Target, a MoxR-like ATPase protein from Betaproteobacteria, possibly one domain of it: MEYRFQIASDVIRDGLGVELVDPIGKVLAEVFRCDADHSLTVSLFIDELPFSLIEKLVLMARTELGVFEDGSPLPKPA
Starting binder, an 80-residue minibinder: SELKEKLKNFIKAAEELIKDPKDAEELKKAAEEIVKGGISREKVKKLAMKLFKIRKKYGLAMSKIEKFADFIIYLKKLLQ

Co-folded model of the target and the binder:
């Protein structure tokens, strides 16, 4: 079984997210970065996930969304 | 007329993507109330929250709710 991570813009909430998607296309969890304050929020769409998937999701979010949870400004691109 | 067209698309998306008729009807009524009863930031925020809860319930990717977004983006423009 292969889980996927995908990046998607959310124009309803005004932000950017990383979605953890199961093999049949359902979103199981997301990390959402708010455009206004760059805060990160983790939402679980199901009750439980393996720790390794949560770890990968969080690491992917730090890499792809480029912000700290405390609302620190995004670093300048290198 | 553009507002009514975007409402029509929103209703179509609700019927297409939401399997539970109760959930679909709730979304449709909320959107219809905004058009008929007046646009406000509070109503748009409530609609966005309803969409997020439905997205969680059905495991919908952000890309799947794009049809819902057109209506909300348009409403936000009218409120500016």

The site on the target is a run of strands joined by loops. Strand residues Q6, A8, S9, D10, D14, E19, E30 and L44 contribute to it, as do loop residues V11, I12, R13, G25, K26, V27 and F45. It is a mixed surface: I12, V11 and F45 offer greasy patches, while D10, D14, E19 and E30 make much of the rest acidic.

The binder meets it with its third and fourth helices and the loop between them. On helix 3, L51 lay against I12, F52 against R13 and F45, and K56 against F45. R55 formed salt bridges with E19 and E30, although it also sat near the like-charged R13. In the loop, G59 paired backbone to backbone with V27. On helix 4, M62 contacted A8, D10 and E19, I65, A69 and I72 surrounded I12, I73 touched V11, and K76 reached D14 and the backbone of V11 and I12.

None of these binders has been made or tested in the laboratory; the structures and the effects on binding are all computed. Each step below starts from the template, meaning the best design so far.

The first step joined two helix 3 mutations, F52M/R55H. F52 had covered R13 and F45, and R55 had held E19 and E30 while also resting on F45. Predicted binding strength for the F52M/R55H variant seems much lower than for the template, which was kept. The model gave no dependable placement for either new side chain. One plausible reason is that histidine, mostly uncharged at neutral pH, is a poor replacement for arginine beside two glutamates, but the pair alone can't separate the two effects.

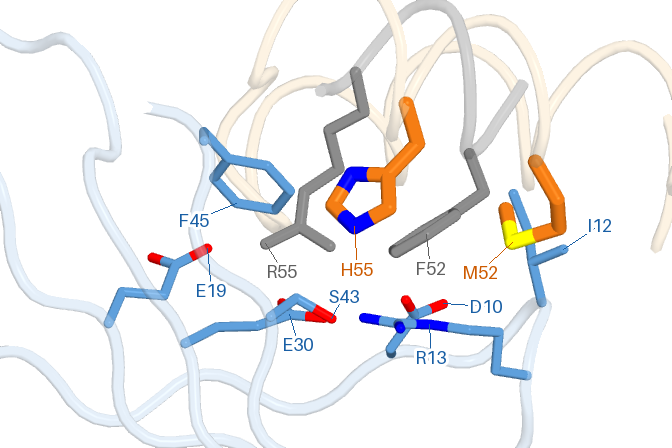
Close-up of F52M/R55H near R13, E19, E30 and F45, with the old side chains in gray, the new ones in orange and the target's residues in blue. Throughout, dashed lines are the polar contacts of just the one model drawn; the text goes by what most predictions agree on, which may be fewer bonds.

The second step changed the loop between the helices with L60F. L60 had only grazed E19, V27 and F45 on the target. The likely effect of L60F, by prediction, is that binding gets neither stronger nor weaker, so the template stayed. F60 made the same light contacts, while K76 of the binder lost its hydrogen bond to the backbone of V11. The larger aromatic ring probably had little to press against at this edge.

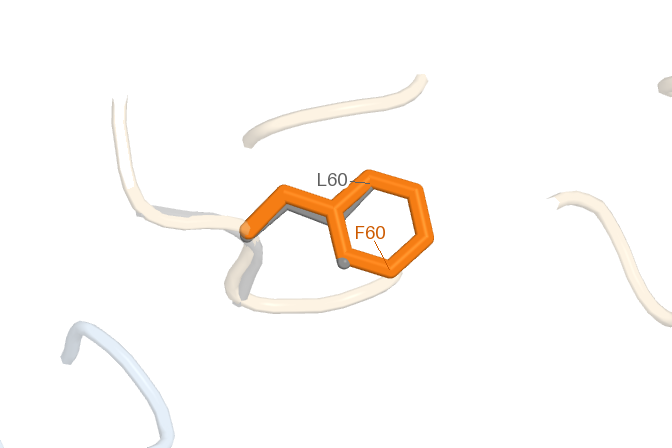
Close-up of L60F, where no target residue is close enough to be drawn.

Next came Y58L/A61W. Y58, at the end of helix 3, had brushed K26, and A61, in the loop, had lightly met Q6, E19 and V27. Carrying Y58L/A61W, the binder is predicted to bind far worse than the template, which was retained. No reliable docked arrangement emerged. Tryptophan is much larger than alanine, so crowding in the loop is a reasonable suspicion, though the two mutations were not separated.

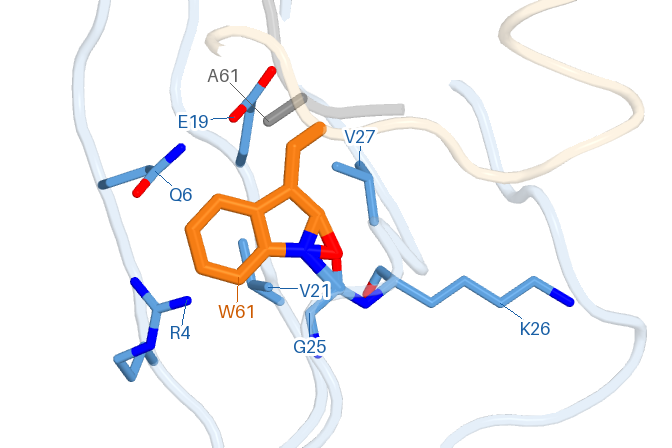
Close-up of A61W, with Q6, E19, K26 and V27 among the target residues drawn.

The fourth step paired L51I with R55E, both on helix 3. L51 had rested on I12; R55 had bridged to E19 and E30 and covered part of F45. Computed binding strength for the L51I/R55E variant seems far below that of the template, which carried on unchanged. Neither new residue had a trustworthy set of contacts. A glutamate facing E19 and E30 would be expected to repel them, whereas leucine to isoleucine is a much milder change in chemistry. Even so, the pair leaves the share of each open.

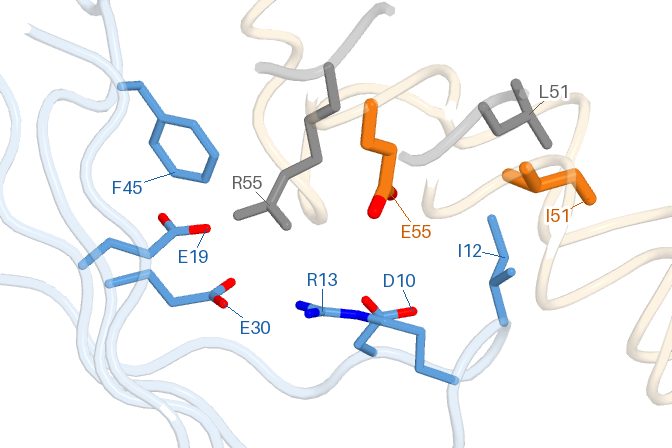
Close-up of L51I/R55E, with I12, R13, E19, E30 and F45 among the target residues drawn.

A48S followed, near the start of the interface on helix 3. A48 had made only slight contact with I12. The likely effect of A48S is that predicted binding gets neither stronger nor weaker, and the template was not replaced. S48 kept the same slight contact. Serine is only a little larger than alanine, and at a marginal position its added polarity probably matters little.

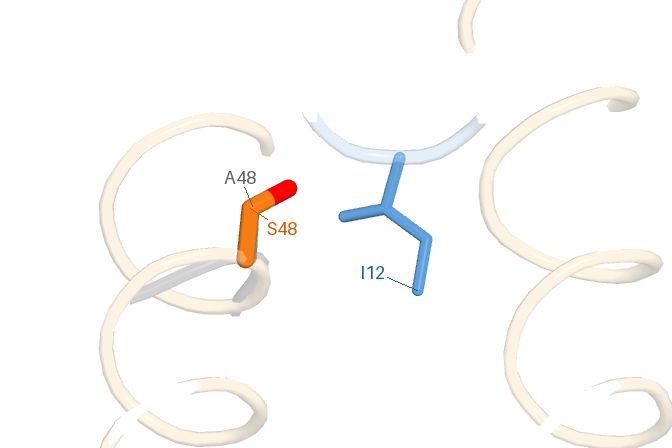
Close-up of A48S beside I12 of the target.

The sixth step was M62R, at the start of helix 4. The M62 side chain had nestled against A8, D10 and E19, and its backbone had hydrogen-bonded to E19. Carrying M62R, the binder is expected to bind far worse than the template, which remained in place. The model could not settle how R62 would sit. D10 and E19 might seem to invite a positive charge, but a long charged side chain is probably a poor substitute for methionine where it also has to fit against A8.

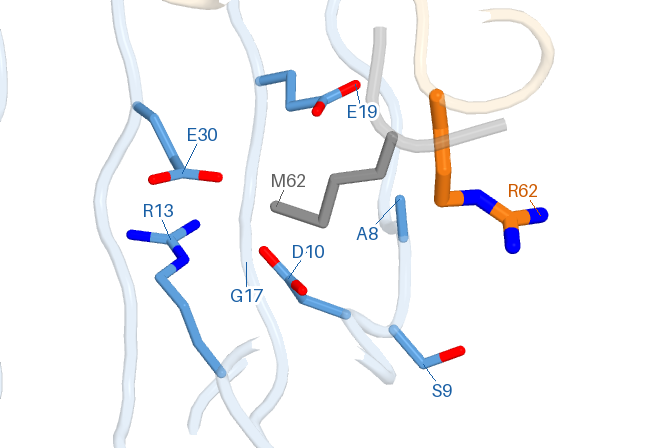
Close-up of M62R, with A8, D10, R13 and E19 among the target residues drawn.

R55L then changed the helix 3 arginine on its own. R55 had its salt bridges to E19 and E30, its contact with F45, and R13 close by. Modelled binding strength for the R55L variant seems much lower than for the template, so the design went forward without it. Again, no firm interface was predicted. Leucine could still offer a greasy surface to F45, but it has no charge to answer the two glutamates, which is the likelier problem.

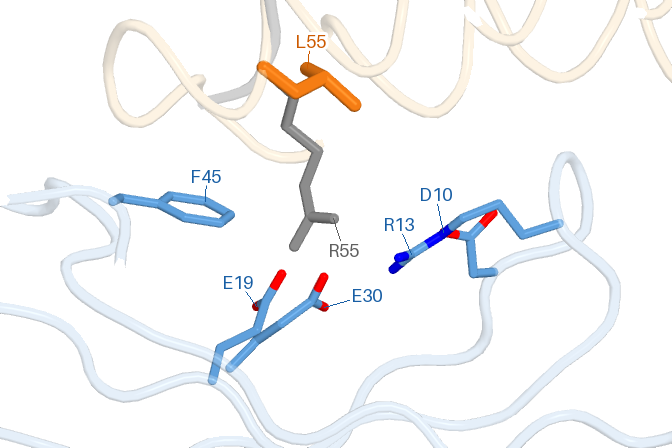
Close-up of R55L, the variant laid onto the earlier design's pose, with R13, E19, E30 and F45 among the target residues drawn.

The eighth step combined G59W in the loop with K76M on helix 4. G59 had shared a backbone hydrogen bond with V27. K76 had bonded through its side chain to the backbone of V11 and I12 and formed a salt bridge with D14. The likely effect of G59W/K76M is that binding gets much weaker, according to the prediction, and the template stood. No new contacts could be assigned with confidence. Tryptophan adds great bulk where glycine had none, and methionine cannot make lysine's salt bridge; either change, or both, could be responsible.

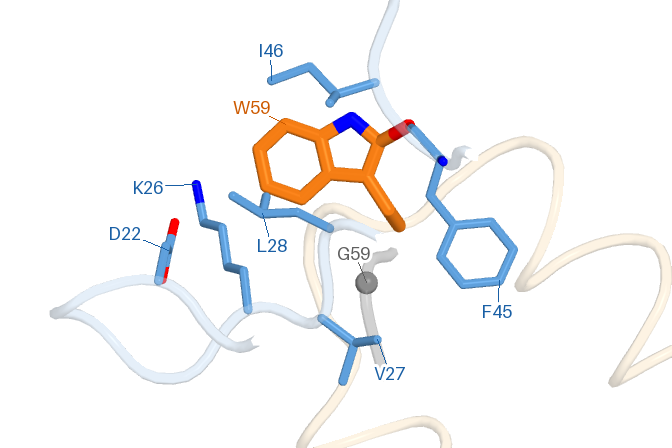
Close-up of G59W, with K26, V27 and F45 among the target residues drawn.

R55A came next, trimming the same arginine to a small side chain. The contacts at stake were those with E19, E30 and F45, along with the nearness to R13. Carrying R55A, the binder is predicted to bind much worse than the template, which was kept. The docked arrangement was again undependable. Alanine removes the crowding with R13, but it also removes the charge that paired with E19 and E30, and the second loss appears to outweigh the first.

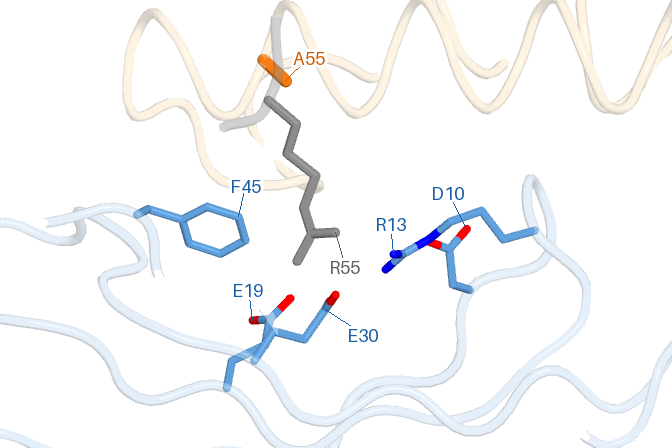
Close-up of R55A, with R13, E19, E30 and F45 among the target residues drawn.

The tenth step joined L51E on helix 3 to M62Q on helix 4. L51 had covered I12, and M62 had covered A8, D10 and E19 while its backbone bonded to E19. Predicted binding strength for the L51E/M62Q variant seems far lower than for the template, which did not change. The model offered no stable picture of either residue at the interface. Both mutations put polar groups where greasy side chains had been, and a charged glutamate against I12 looks especially unfavorable, but their contributions can't be told apart.

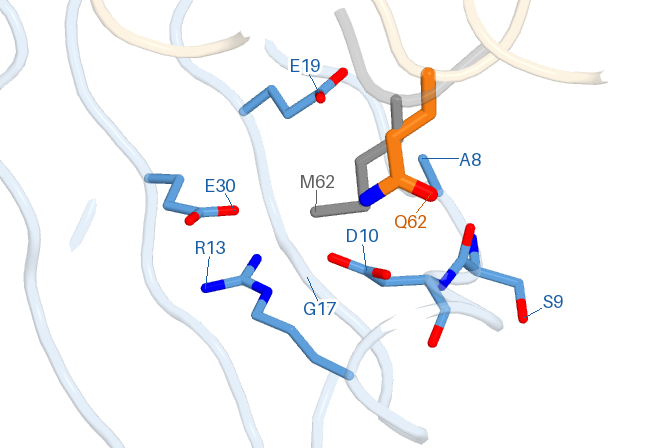
Close-up of M62Q, the variant laid onto the earlier design's pose, with A8, D10, R13 and E19 among the target residues drawn.

R55E was then made alone. R55 had bridged to E19 and E30, beside R13 and F45. The likely effect of R55E is that binding gets far weaker, on the computed evidence, and the template was left as it was. No convincing contacts were found for E55. R13 might have welcomed a negative charge, but repulsion from E19 and E30 probably dominates. This also shows that R55E is enough by itself to account for a large loss in its earlier pairing with L51I.

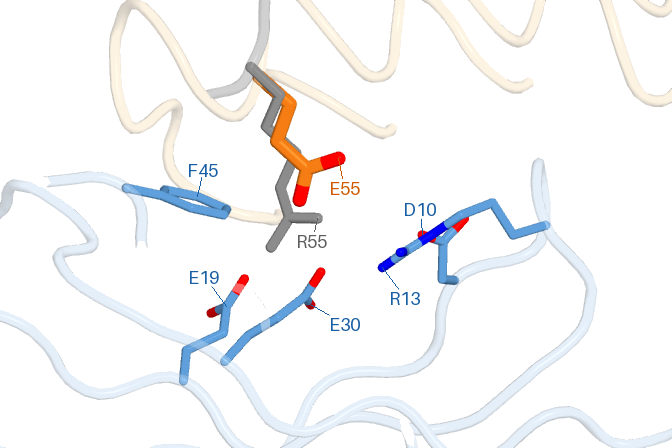
Close-up of R55E, the variant laid onto the earlier design's pose, with R13, E19, E30 and F45 among the target residues drawn.

The next step paired K50I on helix 3 with I73N on helix 4. K50 had no steady contact with the target, while I73 had rested against V11. Carrying K50I/I73N, the binder is predicted to bind better than the template, and this variant became the new template. N73 used its side chain to hydrogen-bond to the backbone of V11, and F52 now reached I12. In exchange, I65 left I12, and K76 lost both its bond to the V11 backbone and its salt bridge with D14. Asparagine's polar side chain suits an exposed backbone group, which may have helped. I50 still touched nothing steadily, and the gain can't be divided between the two mutations.

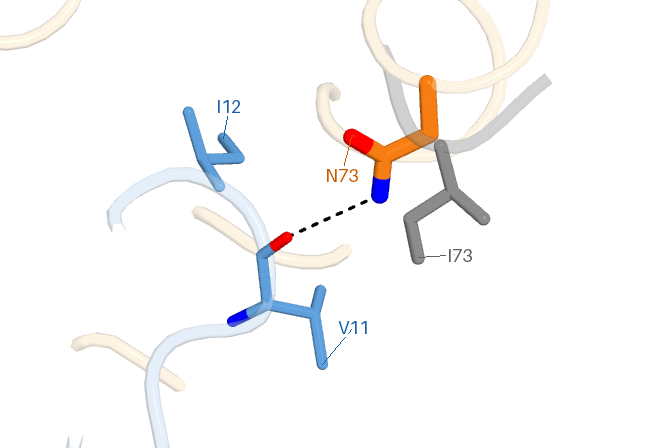
Close-up of I73N beside V11 and I12 of the target.

M62R was repeated on this new template. M62 again contacted A8, D10 and E19 and bonded to E19 through its backbone. Modelled binding strength for the M62R variant seems much lower than for the template, so M62 was retained. As on the starting design, R62 had no reliable placement. The changes at positions 50 and 73 did not make the site any more tolerant of a long, charged side chain, which remains a poor match for methionine's greasy one.

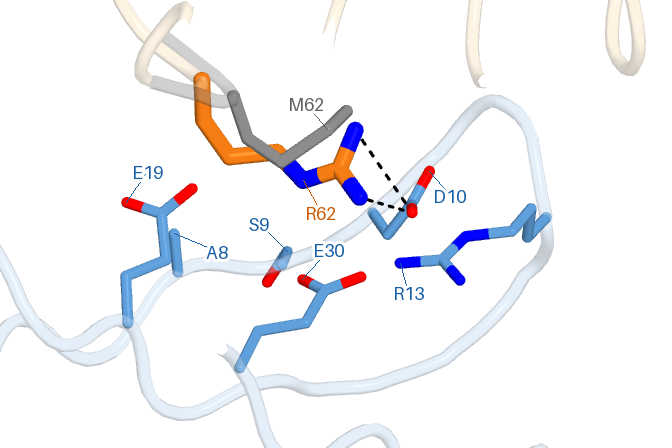
Close-up of M62R on the newer template, with A8, D10, R13 and E19 among the target residues drawn.

G59E returned to the loop glycine, which had been pairing with V27 backbone to backbone. The likely effect of G59E is that binding gets far weaker, again by prediction, and the template was unchanged. The model did not place E59 dependably. Glycine has no side chain, so any replacement adds bulk where the binder's backbone runs close to the target's; that is the simplest explanation, and it would apply to tryptophan as well.

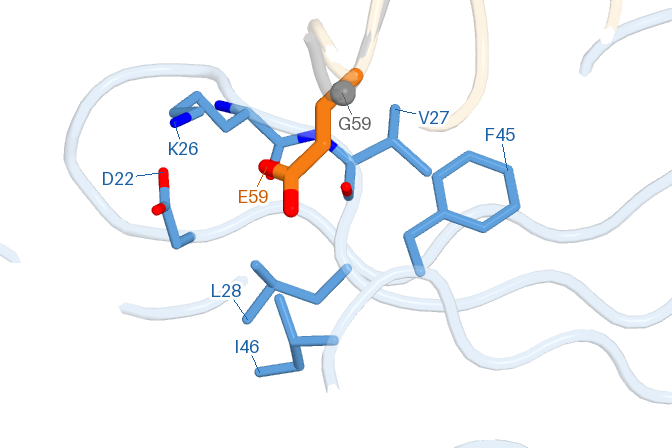
Close-up of G59E, the variant laid onto the earlier design's pose, with K26, V27 and F45 among the target residues drawn.

K56N altered helix 3, where K56 had lain against F45. Carrying K56N, the binder is computed to bind much worse than the template, which held its place. N56 still touched F45, and N73 swapped its hydrogen bond to the V11 backbone for simple side-chain contact with V11. Asparagine is shorter than lysine and may cover the aromatic ring less fully, but the contacts don't really explain so large a drop.

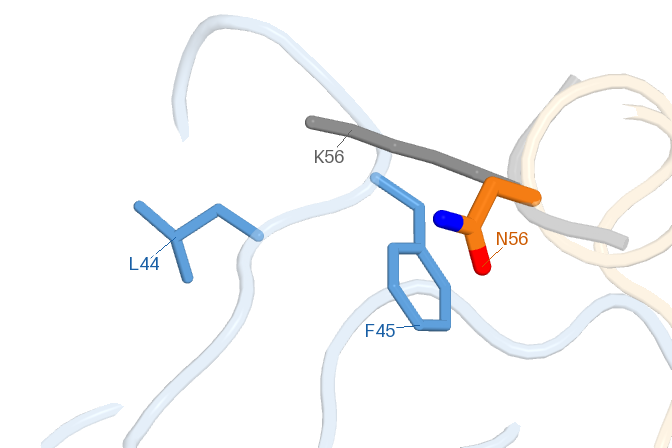
Close-up of K56N beside L44 and F45 of the target.

Y58R followed, at the end of helix 3, where Y58 had only skimmed K26. Predicted binding strength for the Y58R variant seems level with that of the template, so no replacement was made. R58 had the same faint contact with K26. Elsewhere, F52 moved from I12 to F45, K76 recovered its salt bridge with D14, and N73 lost its bond to the V11 backbone. The position is probably too peripheral for the change in side chain, even to one sharing K26's charge, to count for much.

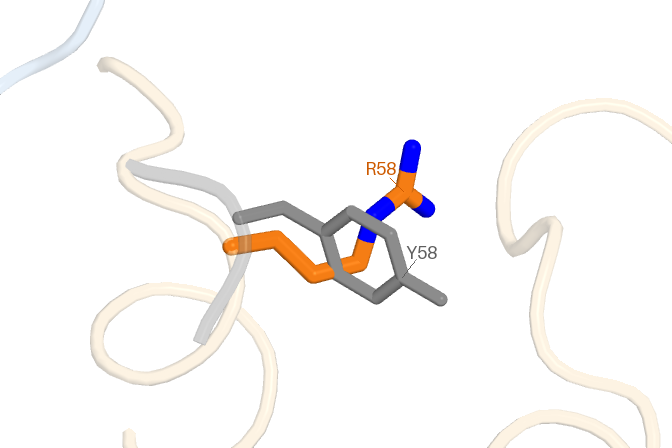
Close-up of Y58R, where no target residue is close enough to be drawn.

F52M was then tried without any change at position 55. In this template, F52 lay against I12 and R13. The likely effect of F52M is that binding gets stronger, as modelled, and the variant was carried forward as the template. M52 kept both contacts. L51 now met I12, K76 regained its bond to the V11 backbone, and N73 exchanged its own bond there for side-chain contact with V11, while M62 lost its contact with the E19 side chain. Methionine is greasy like phenylalanine but more flexible, which may let it fit this uneven patch more easily. The result also makes R55H the likelier culprit in the first step, although the template was different.

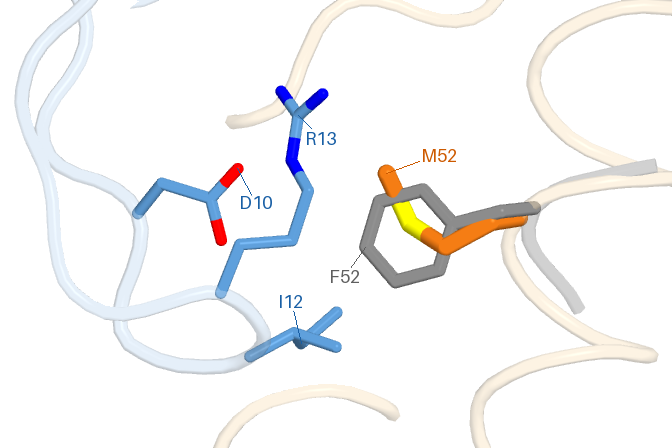
Close-up of F52M beside D10, I12 and R13 of the target.

L60F was made once more, now on the template carrying M52. L60 had touched E19 and V27 only in passing. Carrying L60F, the binder is predicted to bind better than the template, and F60 was accepted. Its direct contacts were as faint as leucine's, so they don't explain the gain. The same mutation had made no difference on the starting design, which suggests that its value depends on the surrounding sequence.

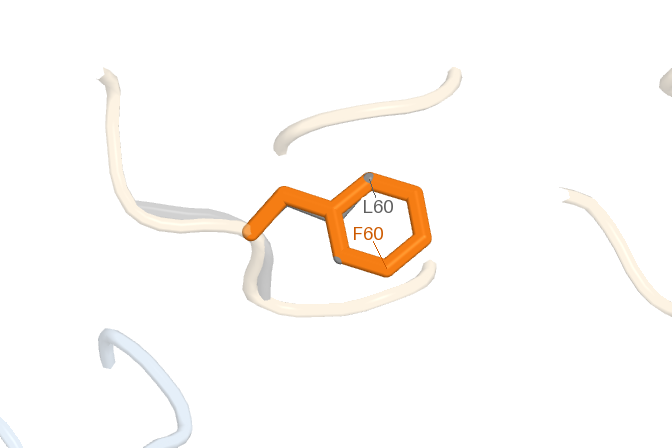
Close-up of L60F on the newer template, where no target residue is close enough to be drawn.

That variant is the best design of the run. It carries K50I, F52M, L60F and I73N, and is predicted to bind far better than the starting binder, through an interface the model places with confidence: SELKEKLKNFIKAAEELIKDPKDAEELKKAAEEIVKGGISREKVKKLAMILMKIRKKYGFAMSKIEKFADFINYLKKLLQ

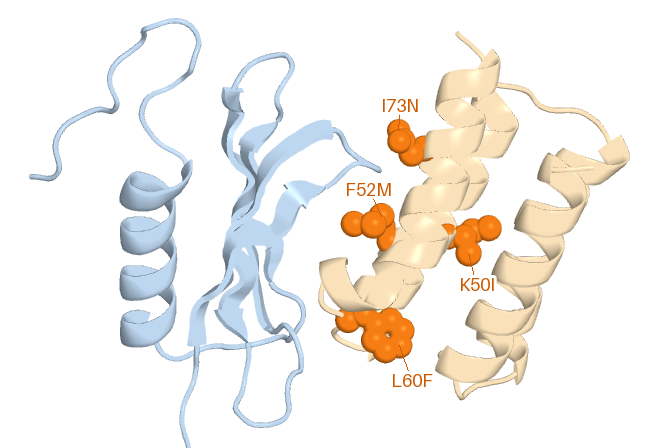
The whole final complex, with the target in pale blue, the binder in pale orange and the side chains that differ from the start shown as orange spheres.

Taken together, the predictions favor a binder that answers the acidic side of this site with a well-placed positive charge and covers its greasy patches with flexible, apolar side chains. Position 55 is the clearest case. Arginine faces E19 and E30 there, and alanine, leucine and glutamate were each predicted to be much worse on their own; histidine also failed, though alongside F52M. The nearby R13 is no reason to give up that charge.

Position 59 favors glycine, next to V27. Glutamate alone was predicted to be very costly, and tryptophan fared no better in a pair. Position 62 favors methionine against A8 and D10, with its backbone bonded to E19. Arginine failed there on two templates, and glutamine failed in company with L51E. Position 56 favors lysine over asparagine against F45, for reasons the contacts leave unclear.

Around I12, leucine at 51 and methionine at 52 serve the final design. Replacements for L51 were only ever made alongside other mutations, so its own importance is likely but unproven even within the model. Near V11, asparagine at 73 looks compatible with a good interface, though its benefit was never separated from that of K50I. K76 joins D14 and the backbone of V11 and I12 in the final model, which makes lysine a sensible choice to keep, but its only replacement came together with G59W.

The edge positions are more forgiving. A48S and Y58R changed little, and L60F helped only in the later template, so a neutral mutation may merit another look once its surroundings have changed. What the predictions advise against is losing the positive charge at 55, adding a side chain at 59, or putting arginine at 62.